The target is small ribosomal subunit protein uS19: MARSLKKGPFVDHHLQKKVDVQNKEGTKKPIKTWSRRSMITPDMVGHTFEVHNGRKHLTVFVTDNMVGHRLGEFSPTRTFKGHPIKK

The starting nanobody, numbered sequentially along its chain: QVQLQESGGGLVQAGGSLRLSCAGSGRLSSFLAMAWFRQAPGKEREFVSSINLEDGSTVYRDSVKGRFTIARDNAANAVYLQMNSLKPEDTAVYYCAAIDRSTKQTYWGQGTQVTVSS

Predicted starting complex, target first:
């Protein structure tokens, strides 16, 4: 059966490569990224990302109930008072 | 604003046990998940364990599987990390983290020191 493959999940390949390296080494250092649209995959569980929200990078740790969502969903622009101090 | 408080850290001999606890300023039902991270001097913060607060499923870093257990304590409105068979390489500041359900933002505690002597 021939089907279009464009429905596959998007994952930035530079991001995926960093995850693969860390999983192989057993290290989970924060991974800085601008790729808000990348899907969260099972191999990202337990990793920490610094995901840009349009103004700054917010720290996001990934759990299994986030799989299938996009990273940007967890790096919102604003969540409470105490405006970030950005020069 | 979510505030997390870790407790239970300290000094223990190799082979010993400690239980860490993390309580938030709100109820656990306000979180999607909670996790423990650790950071040794001069190293990056690393994942230790997490619990999905919706279904209770858990994840562990390979080096702690079979020795550490993460679980929720509904009576205490807290999540704990039972650490058994401790090794000197487990020495670190342990941080609690939580993902707020409504904001989807990750919040971090201040950390508690665990020191395992040989």
């Amino acid at each position: 059966m021939a089907r279009s493959l464009k429905k596959g999940p998007f994952v930035d390949h530079h991001l995926q490569k960093k995850v693969d390296v860390q999983n192989k080494e057993g290290t989970k250092k924060p991974i800085k990224t601008w790729s808000r649209r990348s899907m969260i995959t099972p191999d990202m569980v337990g990793h920490t990302f610094e995901v840009h929200n349009g103004r700054k990078h917010l720290t996001v740790f990934v759990t299994d109930n986030m799989v299938g969502h996009r990273l940007g969903e967890f790096s919102p622009t604003r969540t409470f008072k105490g405006h970030p101090i950005k020069k | 604003q979510v505030q997390l408080q870790e407790s239970g850290g300290g000094l223990v001999q190799a082979g010993g046990s400690l239980r860490l606890s993390c309580a938030g300023s709100g109820r656990l039902s306000s979180f999607l998940a909670m996790a423990w991270f650790r950071q040794a001097p001069g190293k990056e913060r690393e994942f230790v364990s997490s619990i999905n607060l919706e279904d209770g499923s858990t994840v562990y870093r390979d080096s702690v599987k079979g020795r550490f257990t993460i679980a929720r304590d509904n009576a205490a409105n807290a999540v704990y990390l039972q650490m058994n068979s401790l090794k000197p390489e487990d020495t670190a500041v342990y941080y609690c983290a939580a993902i707020d359900r409504s904001t989807k933002q990750t919040y971090w505690g201040q950390g508690t020191q665990v020191t395992v002597s040989s």

Every structure here is a computed model of the complex, and every binding outcome is a prediction drawn from such models, not a measurement.

The first variant puts phenylalanine in place of the binder's Lys104, in CDR3, and predicted binding is much stronger. The lysine lies against target Glu73 and Phe74 and forms a salt bridge with the glutamate. Phenylalanine gives up that bridge but keeps both neighbors and adds target His69, suggesting that an aromatic ring is worth more here than a charge pair. Elsewhere, binder Phe37, Ser50 and Val59 gain contacts with target Thr59, Phe61 and Gly46, respectively, while binder Phe47 and Thr106 ease away from target Lys28 and Phe61. This variant becomes the template, the design on which further substitutions are made.

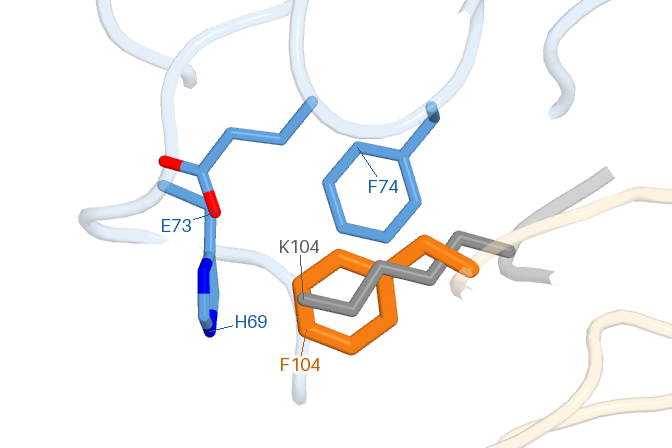
Phenylalanine (orange) in place of Lys104 (gray), with target His69, Glu73 and Phe74 in blue. Only one of the repeated predictions is pictured each time, with dashes for its possible hydrogen bonds; the text goes by what most predictions agree on, which may be fewer bonds.

With tryptophan in place of Thr106 in CDR3, the design is far less likely to bind, by the model. The threonine only grazes target Thr59 and Phe61, and the tryptophan variant cannot be placed reliably on the target. A light contact need not mean spare room, and the large indole may simply not fit. The template keeps Thr106.

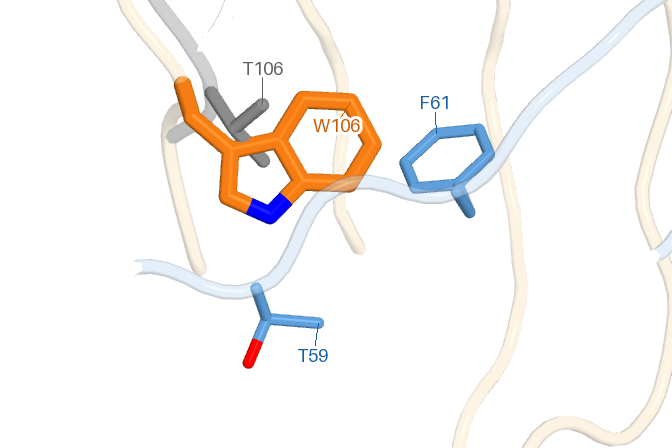
Tryptophan in place of Thr106, laid onto the template's pose beside target Thr59 and Phe61.

Threonine in place of Gln105, also in CDR3, is expected to hurt badly. In the template, the glutamine rests against target Phe80; after the substitution, the model finds no convincing complex. Threonine is shorter and branches close to the backbone, so it may fail to reach the same surface or may alter the loop's shape. Gln105 stays.

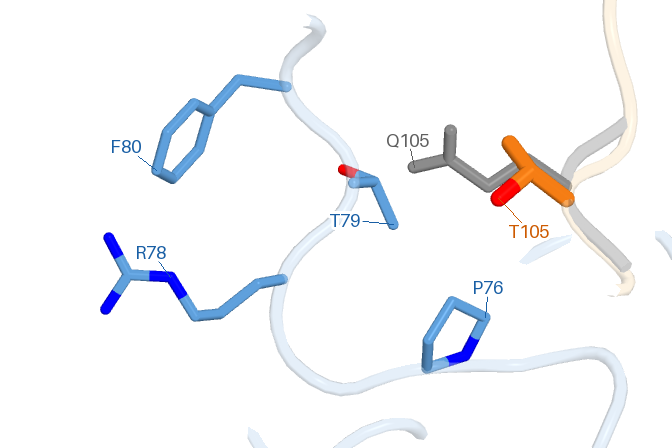
Threonine in place of Gln105, with target Pro76, Arg78, Thr79 and Phe80.

Next comes tryptophan in place of the binder's Thr103, and predicted affinity is much lower. This CDR3 threonine also lies against target Phe80. Two aromatic rings can pair well, but only if spacing and angle allow, and this variant has no dependable binding geometry. Excess bulk is a plausible cause, and the substitution is dropped.

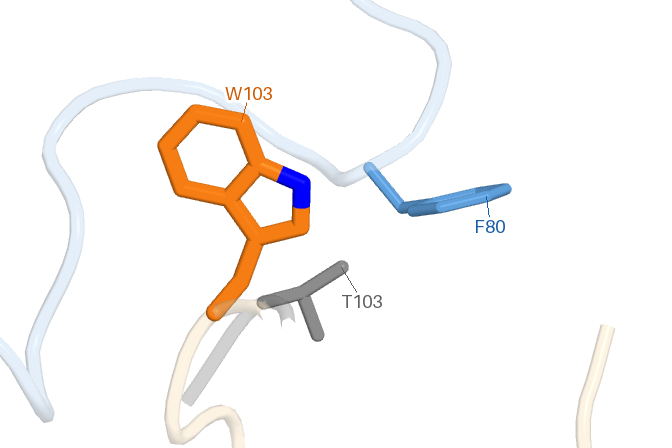
Tryptophan in place of Thr103, overlaid on the template's pose near target Phe80.

Glutamine in place of Phe104 in CDR3 makes predicted binding far weaker. The ring sits against target His69, Glu73 and Phe74, whereas with glutamine the binder's placement becomes uncertain. A flexible polar amide probably cannot stand in for a broad nonpolar face on this patch. The template retains Phe104.

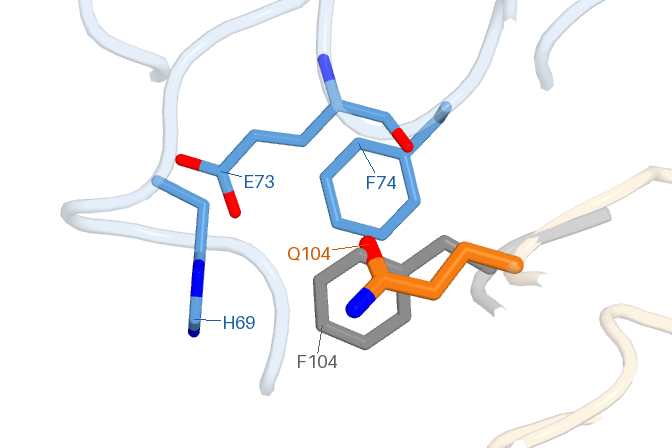
Glutamine in place of Phe104, with target His69, Glu73 and Phe74.

In CDR2, phenylalanine in place of Asn52 sharply lowers predicted affinity. The asparagine hydrogen-bonds to Asp64 and Asn65 on a target helix and also nestles against Asn65. The variant yields no trustworthy complex, perhaps because a phenyl ring adds bulk and cannot make those hydrogen bonds. Asn52 is kept.

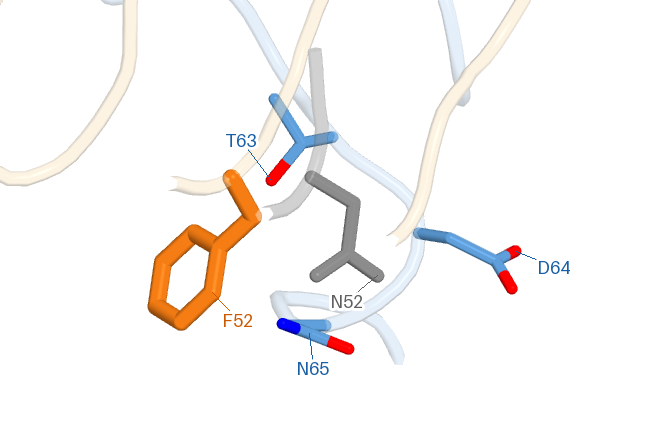
Phenylalanine in place of Asn52, with target Thr63, Asp64 and Asn65.

Alanine in place of Met34, in CDR1, is expected to help. Both residues make only glancing contact with target Phe61, so the contacts do not explain the gain. This position usually points into a nanobody's core, and an indirect effect on its neighbors is possible, though that is conjecture. Ala34 joins Phe104 in the template.

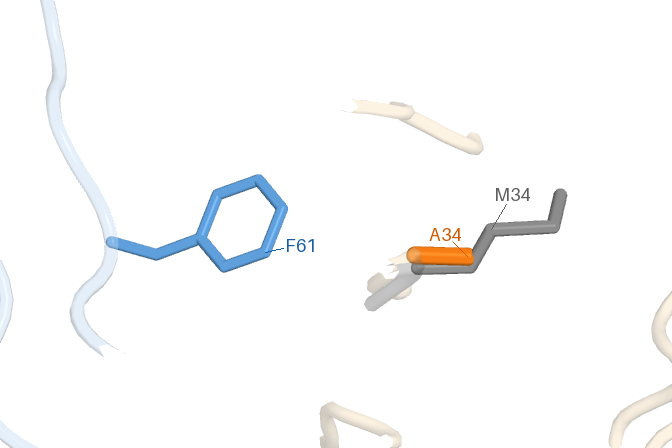
Alanine in place of Met34, near target Phe61.

A variant with threonine in place of the binder's Asn52 is much less likely to bind, by the model. Where asparagine hydrogen-bonds to target Asp64 and Asn65, threonine leaves the complex without a well-defined arrangement. Being small and polar is evidently not enough, and the reach and geometry of the amide probably matter. The template is unchanged.

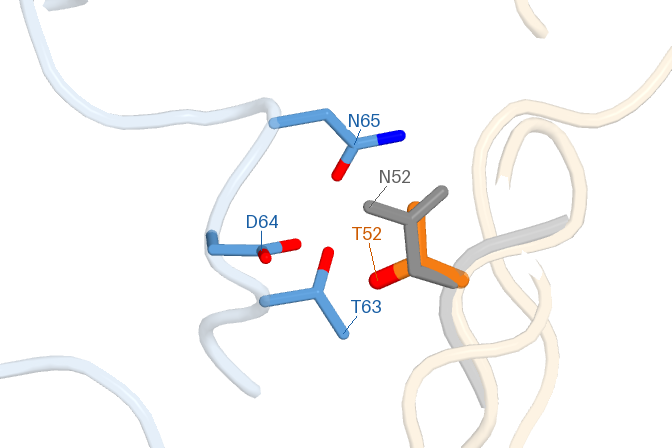
Threonine in place of Asn52, laid onto the template's pose with target Thr63, Asp64 and Asn65.

Phenylalanine in place of Ile99, in CDR3, gives far weaker predicted binding. The isoleucine fits against a hydrophobic cluster of target Phe61, Met66 and Phe74. Phenylalanine is nonpolar too, yet the model cannot settle on how the variant docks. The likely lesson is that this cluster selects for shape as well as hydrophobicity. Ile99 remains.

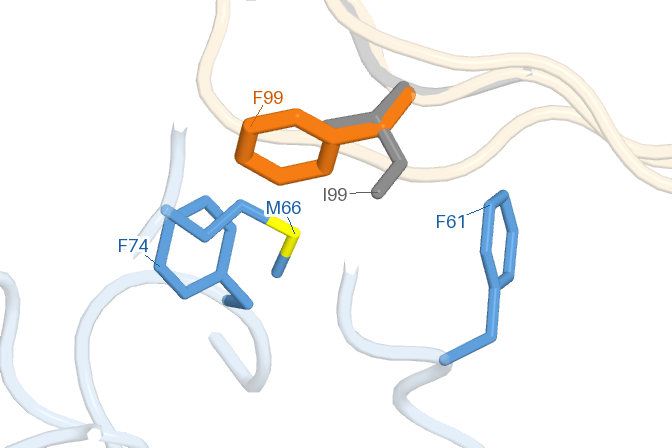
Phenylalanine in place of Ile99, overlaid on the template's pose with target Phe61, Met66 and Phe74.

Leucine in place of Asn52 in CDR2 is expected to hurt greatly. Leucine roughly matches asparagine in size and branching, but its side chain cannot hydrogen-bond to target Asp64 or Asn65, and no reliable complex emerges. Taken with the phenylalanine and threonine variants, this suggests that the site needs both the shape and the polarity of asparagine, which the template keeps.

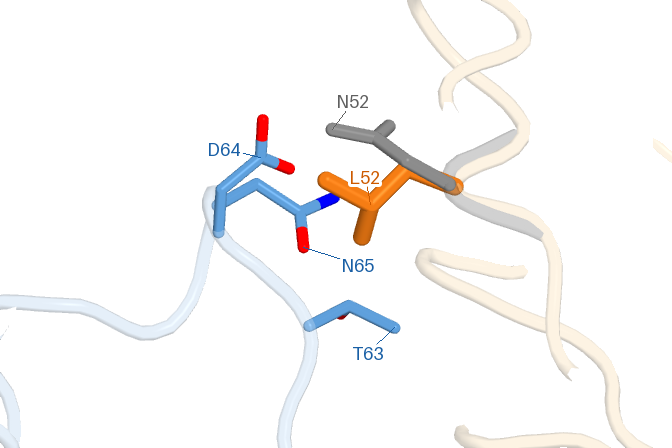
Leucine in place of Asn52, set onto the template's pose beside target Thr63, Asp64 and Asn65.

With aspartate in place of Glu54, also in CDR2, predicted affinity is higher. The glutamate both hydrogen-bonds to target Asn65 and leans against it, while aspartate retains only the hydrogen bond. The shorter side chain may make that bond at a smaller cost in flexibility, although the contacts alone do not account for the gain. Asp54 is carried forward with Ala34 and Phe104.

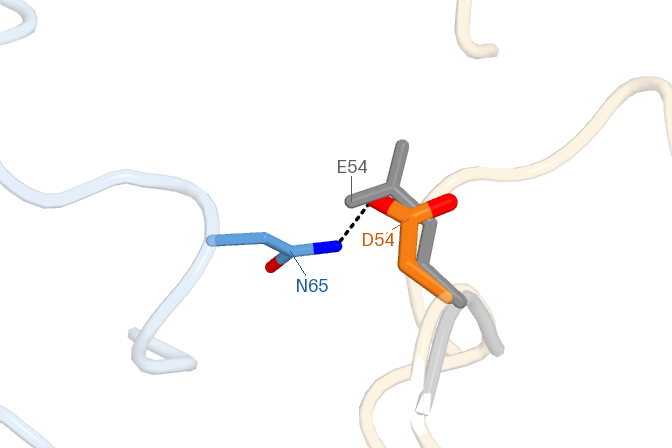
Aspartate in place of Glu54, with target Asn65.

Proline in place of the binder's Ile99 weakens predicted binding by a wide margin. Proline still meets target Phe61 and Met66 but loses the isoleucine's contact with Phe74, which binder Leu32 now touches. That new contact apparently does not compensate. Proline may cover the cluster too thinly, and its ring may also constrain the CDR3 backbone. The template keeps isoleucine.

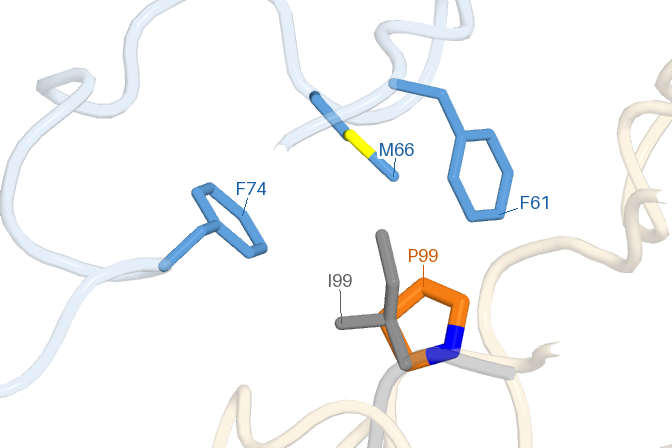
Proline in place of Ile99, with target Phe61, Met66 and Phe74.

Threonine in place of the binder's Val59, in CDR2, leaves predicted affinity about the same. Each side chain rests against target Gly46. The two have nearly the same shape, so this contact seems indifferent to exchanging a methyl group for a hydroxyl. With no clear gain, Val59 stays.

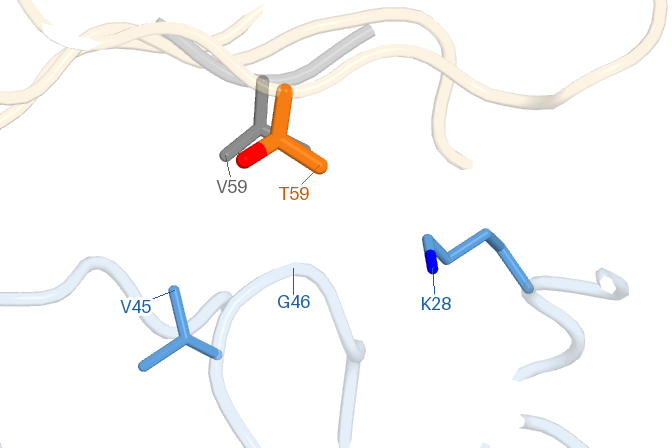
Threonine in place of binder Val59, with target Lys28, Val45 and Gly46.

Lysine in place of Phe104 restores the starting residue at this CDR3 position, and predicted binding is much weaker. The binder docks differently, and the lysine lies against target Val45, having left the His69, Glu73 and Phe74 patch that the ring covers. The original salt bridge does not return. This supports the idea that the ring anchors the binding orientation, even with Ala34 and Asp54 present, and Phe104 is retained.

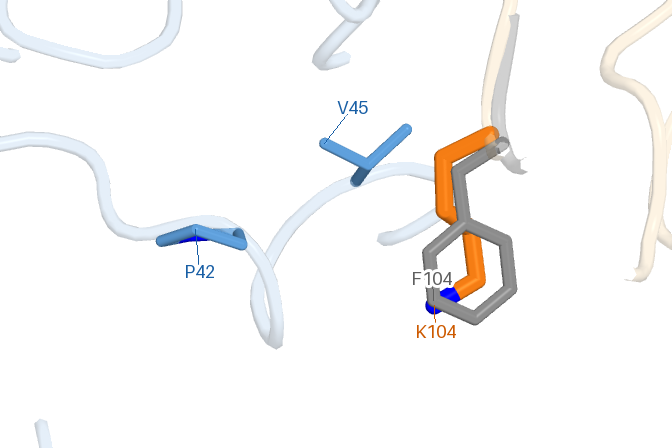
Lysine in place of Phe104, with the template laid onto the variant's pose near target Pro42 and Val45.

In CDR1, glutamine in place of Ala34 is expected to make little difference. Like alanine, it only brushes target Phe61. Since the much larger glutamine does about as well, small size alone is unlikely to explain alanine's advantage over methionine, and the contacts offer no other answer. The template keeps Ala34.

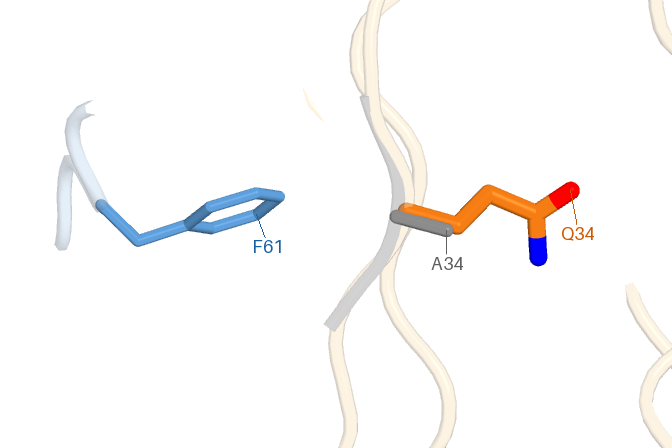
Glutamine in place of Ala34, near target Phe61.

Tyrosine in place of Asp54 in CDR2 makes the design far less likely to bind, by the model. The aspartate hydrogen-bonds to target Asn65, whereas the tyrosine variant has no credible placement. Both acidic residues tried here make that bond, so a bulky ring may hold its hydroxyl out of position or crowd the loop. Asp54 stays.

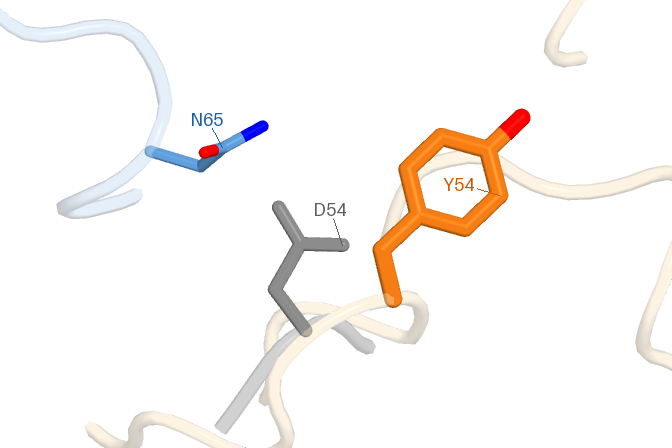
Tyrosine in place of Asp54, with target Asn65.

The best design overall has alanine in place of Met34, aspartate in place of Glu54 and phenylalanine in place of Lys104. Its predicted binding is much stronger than that of the starting nanobody, and its interface is modeled with confidence.

Its sequence is: QVQLQESGGGLVQAGGSLRLSCAGSGRLSSFLAAAWFRQAPGKEREFVSSINLDDGSTVYRDSVKGRFTIARDNAANAVYLQMNSLKPEDTAVYYCAAIDRSTFQTYWGQGTQVTVSS

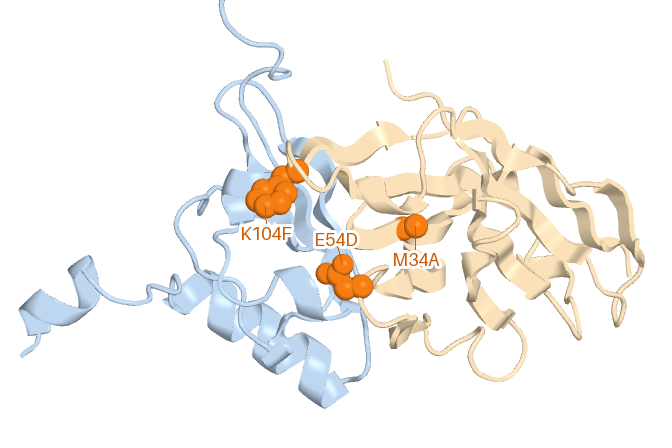
The whole final complex, with the target pale blue, the binder pale orange and the side chains of Ala34, Asp54 and Phe104 as orange spheres.

For this target, the predictions favor well-fitted nonpolar side chains in CDR3: phenylalanine at binder position 104, against target His69, Glu73 and Phe74, and isoleucine at 99, against target Phe61, Met66 and Phe74. Binder Ala33, Ala35, Phe37 and Ser50 also gather around target Phe61, and framework Trp108 meets target Thr59, though these positions are untested. Facing target Asp64 and Asn65, the predictions favor compact hydrogen-bonding groups in CDR2, namely asparagine at 52 and aspartate at 54, alongside the untested Ser57. They also favor keeping binder Gln105, which lies against target Thr79 in the final model.

There is some latitude at binder position 34, where alanine and glutamine fare alike, and at 59, which accepts valine or threonine. The substitutions to avoid, by the model, are tryptophan at 103 or 106, threonine at 105, lysine or glutamine at 104, phenylalanine or proline at 99, tyrosine at 54, and phenylalanine, leucine or threonine at 52.